Client: My target is a putative DNA-binding protein from Streptomyces: MYVQIAEHIADQIRAGSLPVGARLASEPDLAAHYGVGINTLRRAIRELRERGVADTVPAKGTYVIAMPESSTGG

My starting binder is this antibody Fv: VH: EVQLVESGGGLVQPGGSLRLSCAASGFTVSDYIMHWVRQAPGKGLEWVAYIYPSRGYSSYADSVKGRFTISADTSKNTAYLQMNSLRAEDTAVYYCARFDYSSDTDELTAYWGQGTLVTVSS VL: DIQMTQSPSSLSASVGDRVTITCRASQSIDDELAWYQQKPGKAPKLLIYSASSLQSGVPSRFSGSGSGTDFTLTISSLQPEDFATYYCQQDYSLRLTFGQGTKVEIK

Predicted structure:
């Protein structure tokens, strides 16, 4: 579940609807959007951070910081 | 006390290069997002670039991408803007800036340097 | 990038007048909007953050309002020291953008 959410967000970044520098919606809002619990959503965001695609800036939010690698055909 | 001091501005011909410095005191540059903002004479403020040195990422305004490089040197507590292939429209006062949010109060604090003038002219 | 459209570009007013400046974002930026004052030869000075929060040390005649896309800076009773240029700025994105500025001239 969380891997699919992370890849969906990455696809939005590749498509340009979430450009580099953009702020992601809050974790509660994203969890509601995907219909998952907050912990599943947090794991998806952690995946993006581990890939170097997103970063959480203290007191400000989570941001797109780089273009994700091309999809591997998933 | 947080202070930012820009230097390195001057007169340069089109196609030339300059490196601007933003010497910081009162904080560690690598721990914060540092910005360059410029202002052409008689014009408005234009964001140029940011860098988050400890996190290893940066971004550029489209007007300068490919020509300007933002960097930081932790040992000198200084951010830099390397400007290559300069054009007349790059003529501006260049400010460095840092914007902080308090986790306790959500209060924003803005720190700006005094600015350094870059003139690109034949 | 998020475009910030500020109006008017300039205005003239008398001491004591109420002055209103507007700023519109090209997309919702929630309340992530700041207002700056800039006097000639000086760096910008933060007046308002988070759309409506007054920075410490800024006179109470300054106020901000709005959320989403439409924002307003109001000076309730213009003073001679308020002659300056004012900028809105979004920080919703790490790629900051500014309005084009409003020059306030004292008659």
């Amino acid at each position: 579940m969380y891997v699919q959410i992370a890849e969906h967000i990455a696809d939005q970044i590749r498509a340009g609807s979430l450009p580099v520098g953009a702020r992601l919606a809050s974790e509660p809002d994203l969890a509601a959007h995907y219909g998952v619990g907050i912990n599943t959503l947090r794991r998806a965001i952690r995946e993006l951070r581990e890939r170097g695609v997103a970063d959480t800036v203290p007191a400000k939010g989570t941001y797109v910081i780089a273009m994700p690698e091309s999809s591997t055909g998933g | 006390e947080v202070q930012l001091v820009e230097s390195g501005g001057g007169l340069v011909q089109p196609g030339g290069s300059l490196r601007l410095s933003c010497a910081a005191s009162g904080f560690t540059v690598s721990d914060y997002i540092m910005h360059w903002v410029r202002q052409a004479p008689g014009k408005g403020l234009e964001w140029v670039a940011y860098i988050y040195p400890s996190r290893g990422y940066s971004s550029y305004a489209d007007s300068v991408k490919g020509r300007f490089t933002i960097s930081a040197d932790t040992s000198k507590n200084t951010a830099y803007l390397q400007m290559n292939s300069l054009r007349a429209e790059d003529t501006a006062v260049y400010y460095c800036a840092r914007f902080d949010y308090s986790s306790d109060t959500d209060e924003l604090t803005a720190y700006w340097g005094q600015g350094t003038l870059v003139t690109v002219s034949s | 990038d998020i475009q910030m459209t500020q109006s008017p570009s300039s205005l003239s007013a008398s001491v004591g007048d109420r002055v209103t400046i507007t700023c519109r974002a090209s997309q919702s930026i929630d309340d992530e909007l700041a207002w700056y004052q800039q006097k000639p030869g000086k760096a910008p000075k933060l007046l308002i953050y988070s759309a409506s929060s007054l920075q410490s040390g800024v006179p109470s005649r300054f106020s901000g309002s709005g959320s989403g896309t439409d924002f307003t800076l109001t000076i309730s009773s213009l003073q001679p020291e308020d002659f300056a240029t004012y900028y809105c700025q979004q920080d919703y994105s790490l790629r900051l953008t500014f309005g084009q500025g409003t020059k306030v001239e004292i008659k």

What does the site look like?

Consultant: Every structure and binding outcome here is computed, and none of these antibodies has been made or measured. Numbering runs sequentially along each chain, and antibody residues are marked heavy or light.

The site is mostly strands and loops. The heavy chain meets target D55, T56, V57 and I65, the light chain meets target G21, R23 and Y63, and both reach target K60. This starting design is the current lead.

Client: True or false: swapping in heavy Y57F, light D30Y and light E32D changes binding very little.

Consultant: False; predicted binding deteriorates sharply. Phenylalanine lacks the hydroxyl that lets heavy Y57, in CDR-H2, hydrogen-bond to target D55. In CDR-L1, tyrosine cannot keep light D30's salt bridge to target R23, which light E32 only grazes. Either loss could matter, but no reliable pose emerges to inspect.

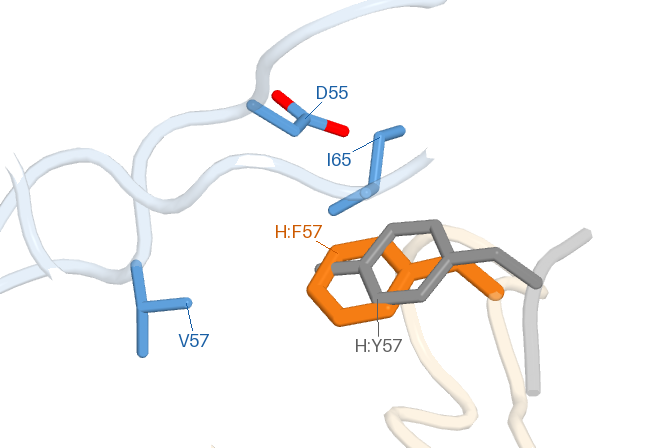
Heavy Y57F is shown near target D55, V57 and I65, with the old side chain gray, the new one orange and target residues blue. Only one of the repeated predictions is pictured each time, with dashes for its possible hydrogen bonds; the text goes by what most predictions agree on, which may be fewer bonds.

Client: Is the design with heavy Y50W, Y52F and Y57N worse than the current lead?

Consultant: Yes, it is predicted to be far worse, with no dependable placement. Heavy Y50 only brushes target G21, and heavy Y52 brushes target D55 and P58. Heavy Y57 lies against target D55 and I65, which the smaller asparagine may struggle to cover, though the swaps cannot be judged separately.

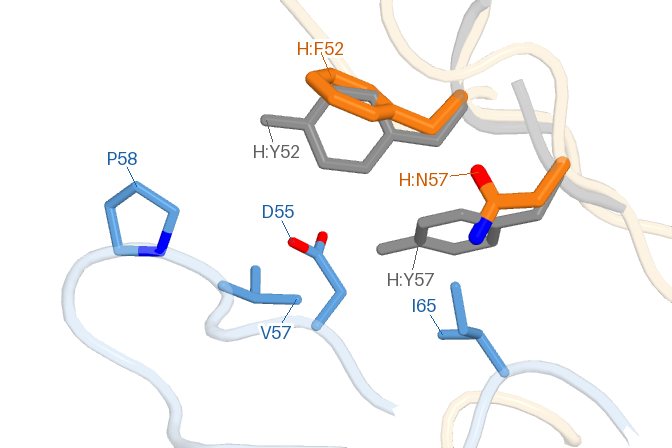
Heavy Y52F and Y57N are laid onto the lead's pose beside target D55, V57, P58 and I65.

Client: Which direction does binding move with heavy Y57Q, heavy S103G and light R95K?

Consultant: Steeply downward in the prediction, leaving the new contacts unknown. Glutamine can hydrogen-bond but lacks heavy Y57's ring. The other swaps alter light R95, which rests against target G21, and may loosen CDR-H3 where heavy S103 skims target A59.

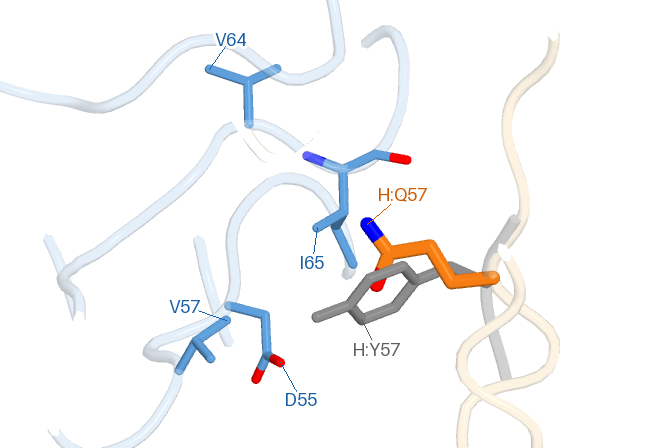
Heavy Y57Q is overlaid on the lead's pose near target D55, V57, V64 and I65.

Client: Does the design with light D91V and L94H outperform the current lead?

Consultant: No, it is expected to underperform badly. In CDR-L3, light D91 hydrogen-bonds to target K60 through its own backbone. Light L94 pairs its backbone with that of target G21 and leans on target Y63. New side chains might displace those backbone bonds, but the pose is too uncertain to tell.

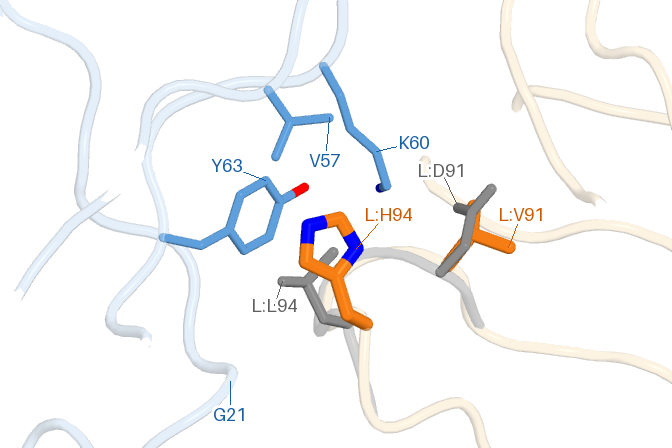
Light L94H and D91V are laid onto the lead's pose with target G21, V57, K60 and Y63.

Client: True or false: heavy Y57Q, heavy Y101R and light E32D leave binding much as it is.

Consultant: False; computed binding falls a long way, and no clear pose remains. Besides losing heavy Y57's ring and shortening light E32, this design replaces heavy Y101, the CDR-H3 ring lying against target K60. Arginine there could repel the lysine.

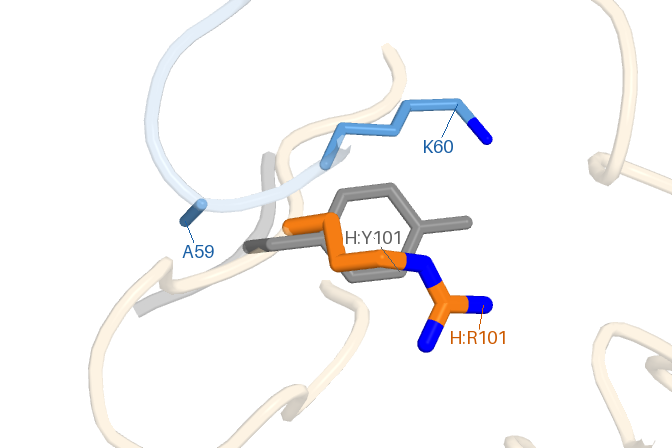
Heavy Y101R is overlaid on the lead's pose beside target A59 and K60.

Client: Is binding worse with heavy Y101R, heavy S102P and light S93T?

Consultant: Yes, much worse, the prediction says. Arginine again replaces the ring beside target K60. Heavy S102 has no lasting contact, but proline could bend its loop, while threonine could crowd light S93's hydrogen bond to the target G21 backbone. Without a trustworthy pose, these remain guesses.

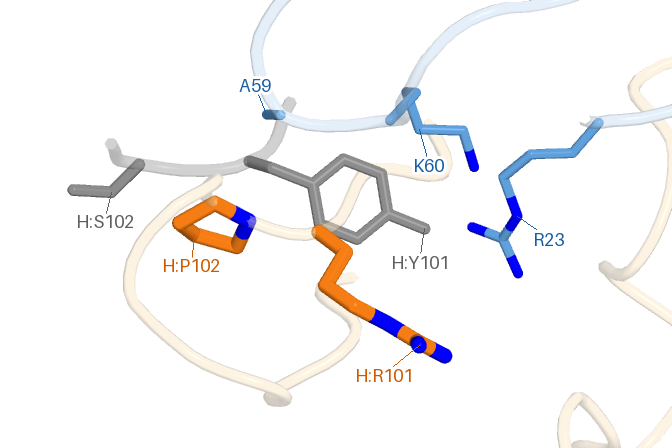
Heavy Y101R and S102P appear with target R23, A59 and K60.

Client: Which way does binding go with heavy D104Y alone?

Consultant: Far downward, as modelled, with no settled pose. This CDR-H3 aspartate has no consistent contact with the target, so the contacts do not explain the drop.

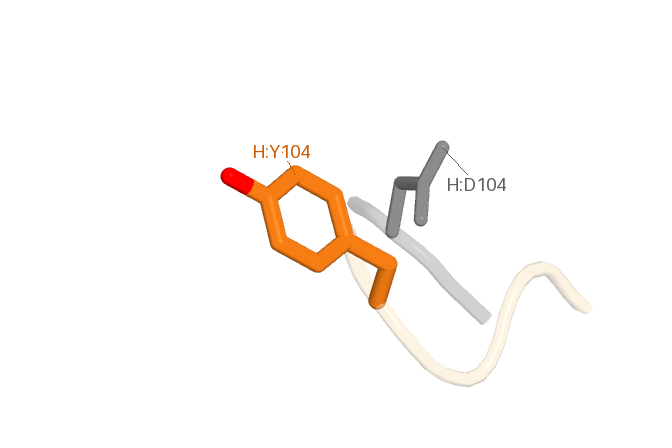
Heavy D104Y is laid onto the lead's pose, with no target residue close enough to draw.

Client: Does light L94S beat the current lead?

Consultant: No, its predicted binding is far weaker and its placement unclear. Serine could in principle keep the backbone bond to target G21, so this single swap suggests that leucine's hydrophobic contact with target Y63 matters.

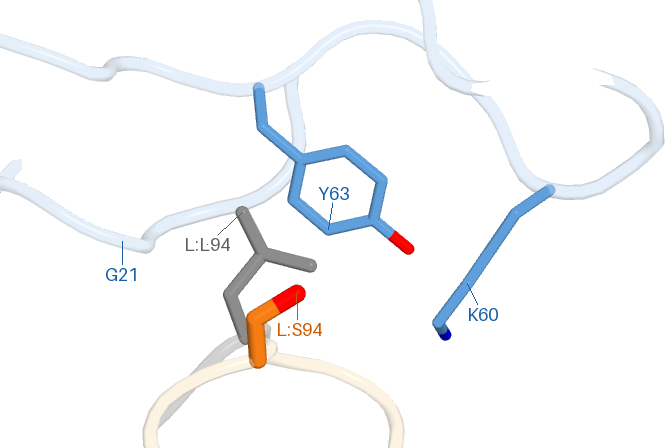
Light L94S is overlaid on the lead's pose near target G21, K60 and Y63.

Client: True or false: heavy Y50D with heavy R55N makes little difference.

Consultant: False; modelled binding deteriorates greatly, and no convincing pose survives. Heavy R55 lies against target D55, forms a salt bridge with it and hydrogen-bonds to the target T56 backbone. Asparagine has neither that charge nor that reach. Replacing heavy Y50's ring with an acid near target G21 may also contribute.

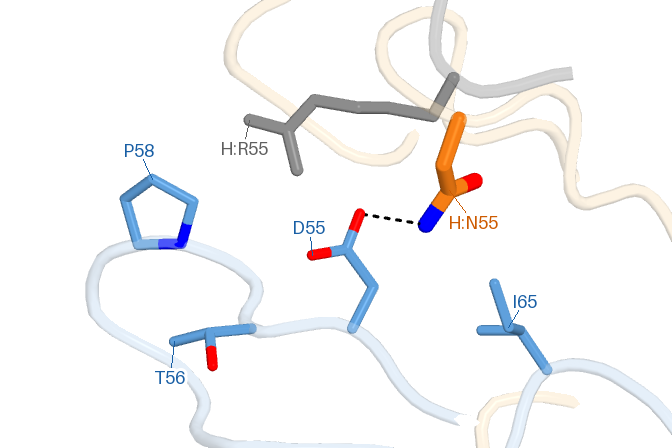
Heavy R55N appears with target D55, T56, P58 and I65.

Client: Is the design with heavy Y52K and T109E a worse binder than the current lead?

Consultant: No, it is predicted to be better, and it becomes the current lead. Where tyrosine only grazes target D55 and P58, heavy K52 forms a salt bridge with target D55. Heavy R55 also gains hydrogen bonds to the backbones of target R49 and A54, while heavy I33 eases off target V57 and light R95 off target G21.

Heavy position 109 has no stable contact before or after. A second positive charge at the target's aspartate is thus the likelier explanation, although neither swap is tried alone.

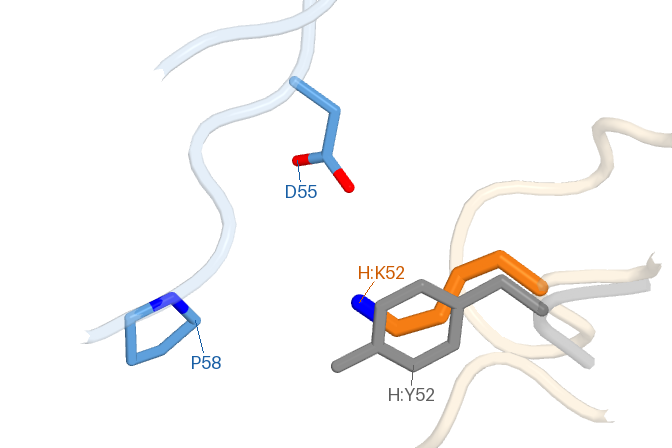
Heavy Y52K appears beside target D55 and P58.

Client: From there, which direction does binding move with heavy D100T, D104Y and E107K?

Consultant: Upward, by the prediction, so all three join the current lead. None of these CDR-H3 positions steadily touches the target before or after, so contacts offer no explanation. The loop becomes less acidic and may change shape. Since heavy D104Y alone harms the starting design, its effect may depend on the surrounding sequence.

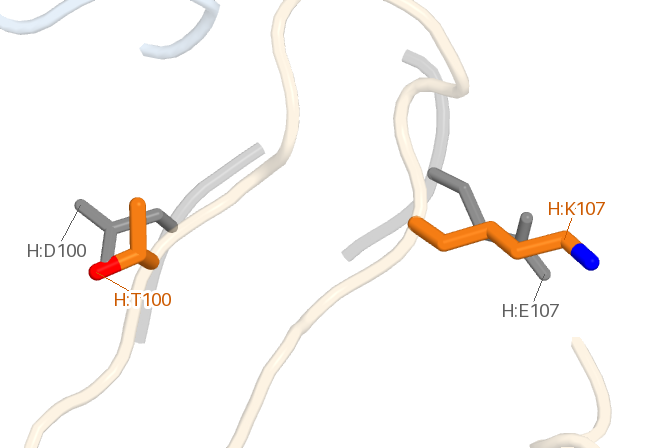
Heavy D100T and E107K are shown, with no target residue close enough to draw.

Client: Does adding heavy I33N and light D30S outperform that lead?

Consultant: No, it underperforms in the prediction and adopts a different pose. Heavy position 33, in CDR-H1, goes from grazing target V57 to grazing target R49. Light position 30 trades its salt bridge with target R23 for faint contacts with target I38, N39 and R42. That bridge may help orient the antibody.

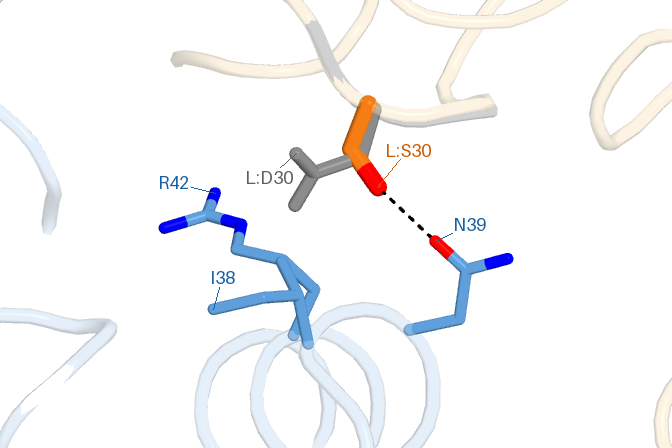
Light D30S is shown near target I38, N39 and R42, with the old binder laid onto the new pose.

Client: True or false: heavy Y50K, heavy S103R and light L94F hardly change binding.

Consultant: False; expected binding drops severely, with the pose unresolved. In the lead, heavy Y50 skims target V20 and G21, heavy S103 skims target P58 and A59, and light L94 nestles against target G21 and Y63. Phenylalanine may be too bulky there, though the added charges could also be responsible.

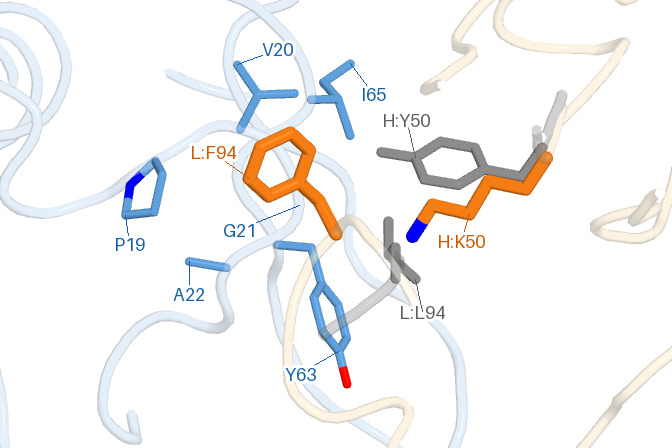
Light L94F and heavy Y50K are laid onto the lead's pose near target V20, G21, Y63 and their neighbors.

Client: Is heavy S102N worse than the current lead?

Consultant: No, it is computed to be about equivalent. Serine's glancing contact with target A59 disappears and apparently contributes little. The lead keeps serine.

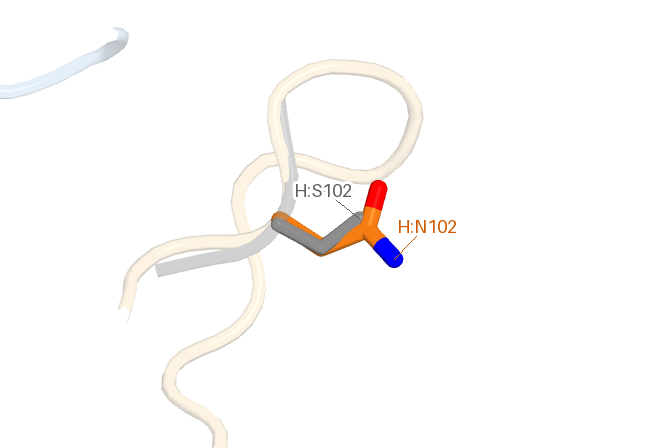
Heavy S102N is shown, with no target residue near enough to include.

Client: Where does binding go with light D30M and L94I?

Consultant: Sharply downward, as predicted, with no reliable pose. Methionine cannot form the salt bridge to target R23. Isoleucine stays hydrophobic but branches nearer the backbone than leucine, which may spoil the fit against target G21 and Y63. Either swap could account for the loss.

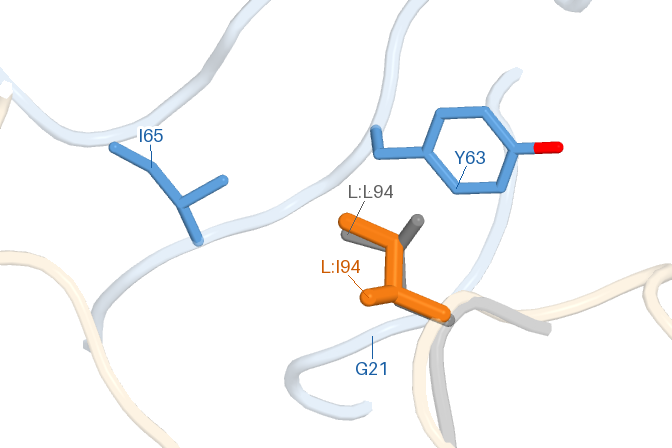
Light L94I is overlaid on the lead's pose with target G21, Y63 and I65.

Client: Does the design with heavy Y57L and light L94Y do better than the current lead?

Consultant: No, it is predicted to do far worse, and its placement is uncertain. Leucine cannot supply heavy Y57's hydrogen bond to target D55, while tyrosine may overfill light L94's space beside target G21 and Y63.

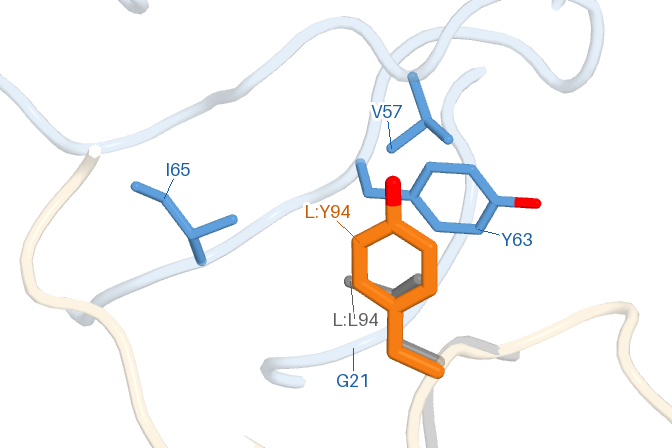
Light L94Y is laid onto the lead's pose near target G21, V57, Y63 and I65.

Client: True or false: heavy D106G changes binding very little.

Consultant: False; predicted binding improves, and the swap is kept. The aspartate only brushes target A59, and glycine makes no lasting contact, so the contacts do not account for the gain. Extra flexibility or less negative charge may help CDR-H3 settle.

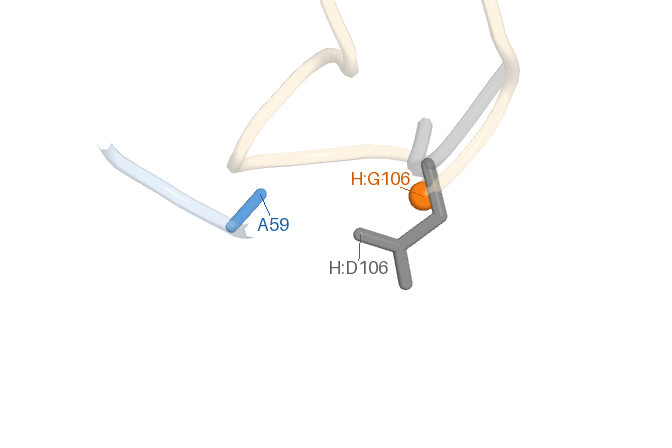
Heavy D106G appears near target A59.

Client: Which design comes out best overall?

Consultant: The one carrying heavy Y52K, D100T, D104Y, D106G, E107K and T109E, with the light chain unchanged. It is predicted to bind far better than the start, with moderate confidence in the interface: VH: EVQLVESGGGLVQPGGSLRLSCAASGFTVSDYIMHWVRQAPGKGLEWVAYIKPSRGYSSYADSVKGRFTISADTSKNTAYLQMNSLRAEDTAVYYCARFTYSSYTGKLEAYWGQGTLVTVSS VL: DIQMTQSPSSLSASVGDRVTITCRASQSIDDELAWYQQKPGKAPKLLIYSASSLQSGVPSRFSGSGSGTDFTLTISSLQPEDFATYYCQQDYSLRLTFGQGTKVEIK

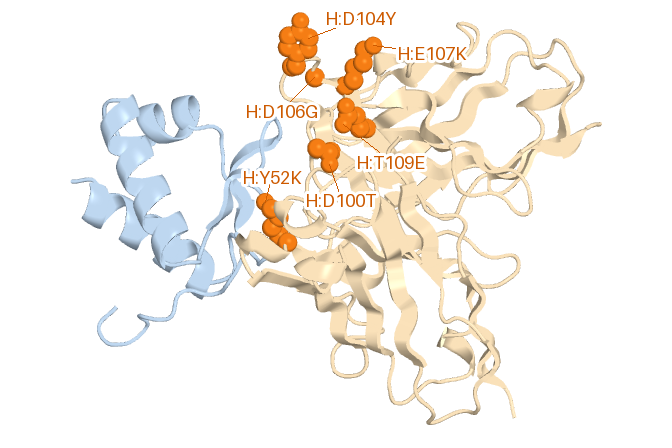
The final complex shows the target in pale blue, the binder in pale orange and side chains changed from the start as orange spheres.

Client: So what does this target want from a binder?

Consultant: The predictions favor surrounding target D55 with positive side chains at heavy 52 and 55, plus tyrosine at heavy 57, which offers a hydrogen bond and covers target I65. The basic patch suits acids: in the final model, light D30 pairs with target R23, light D91 with target K60, and light E32 with both. The rings of light Y92 and heavy Y101 lie against target R23 and K60, respectively. Small, polar light S93 bonds to the target G21 backbone, and leucine at light 94 fits against target G21 and Y63.

The predictions argue against replacing heavy R55, Y57 or Y101, or light D30 or L94, although among these only light L94S is examined alone. They favor a less acidic CDR-H3, but swaps there need judging in context, even at positions that make no contact.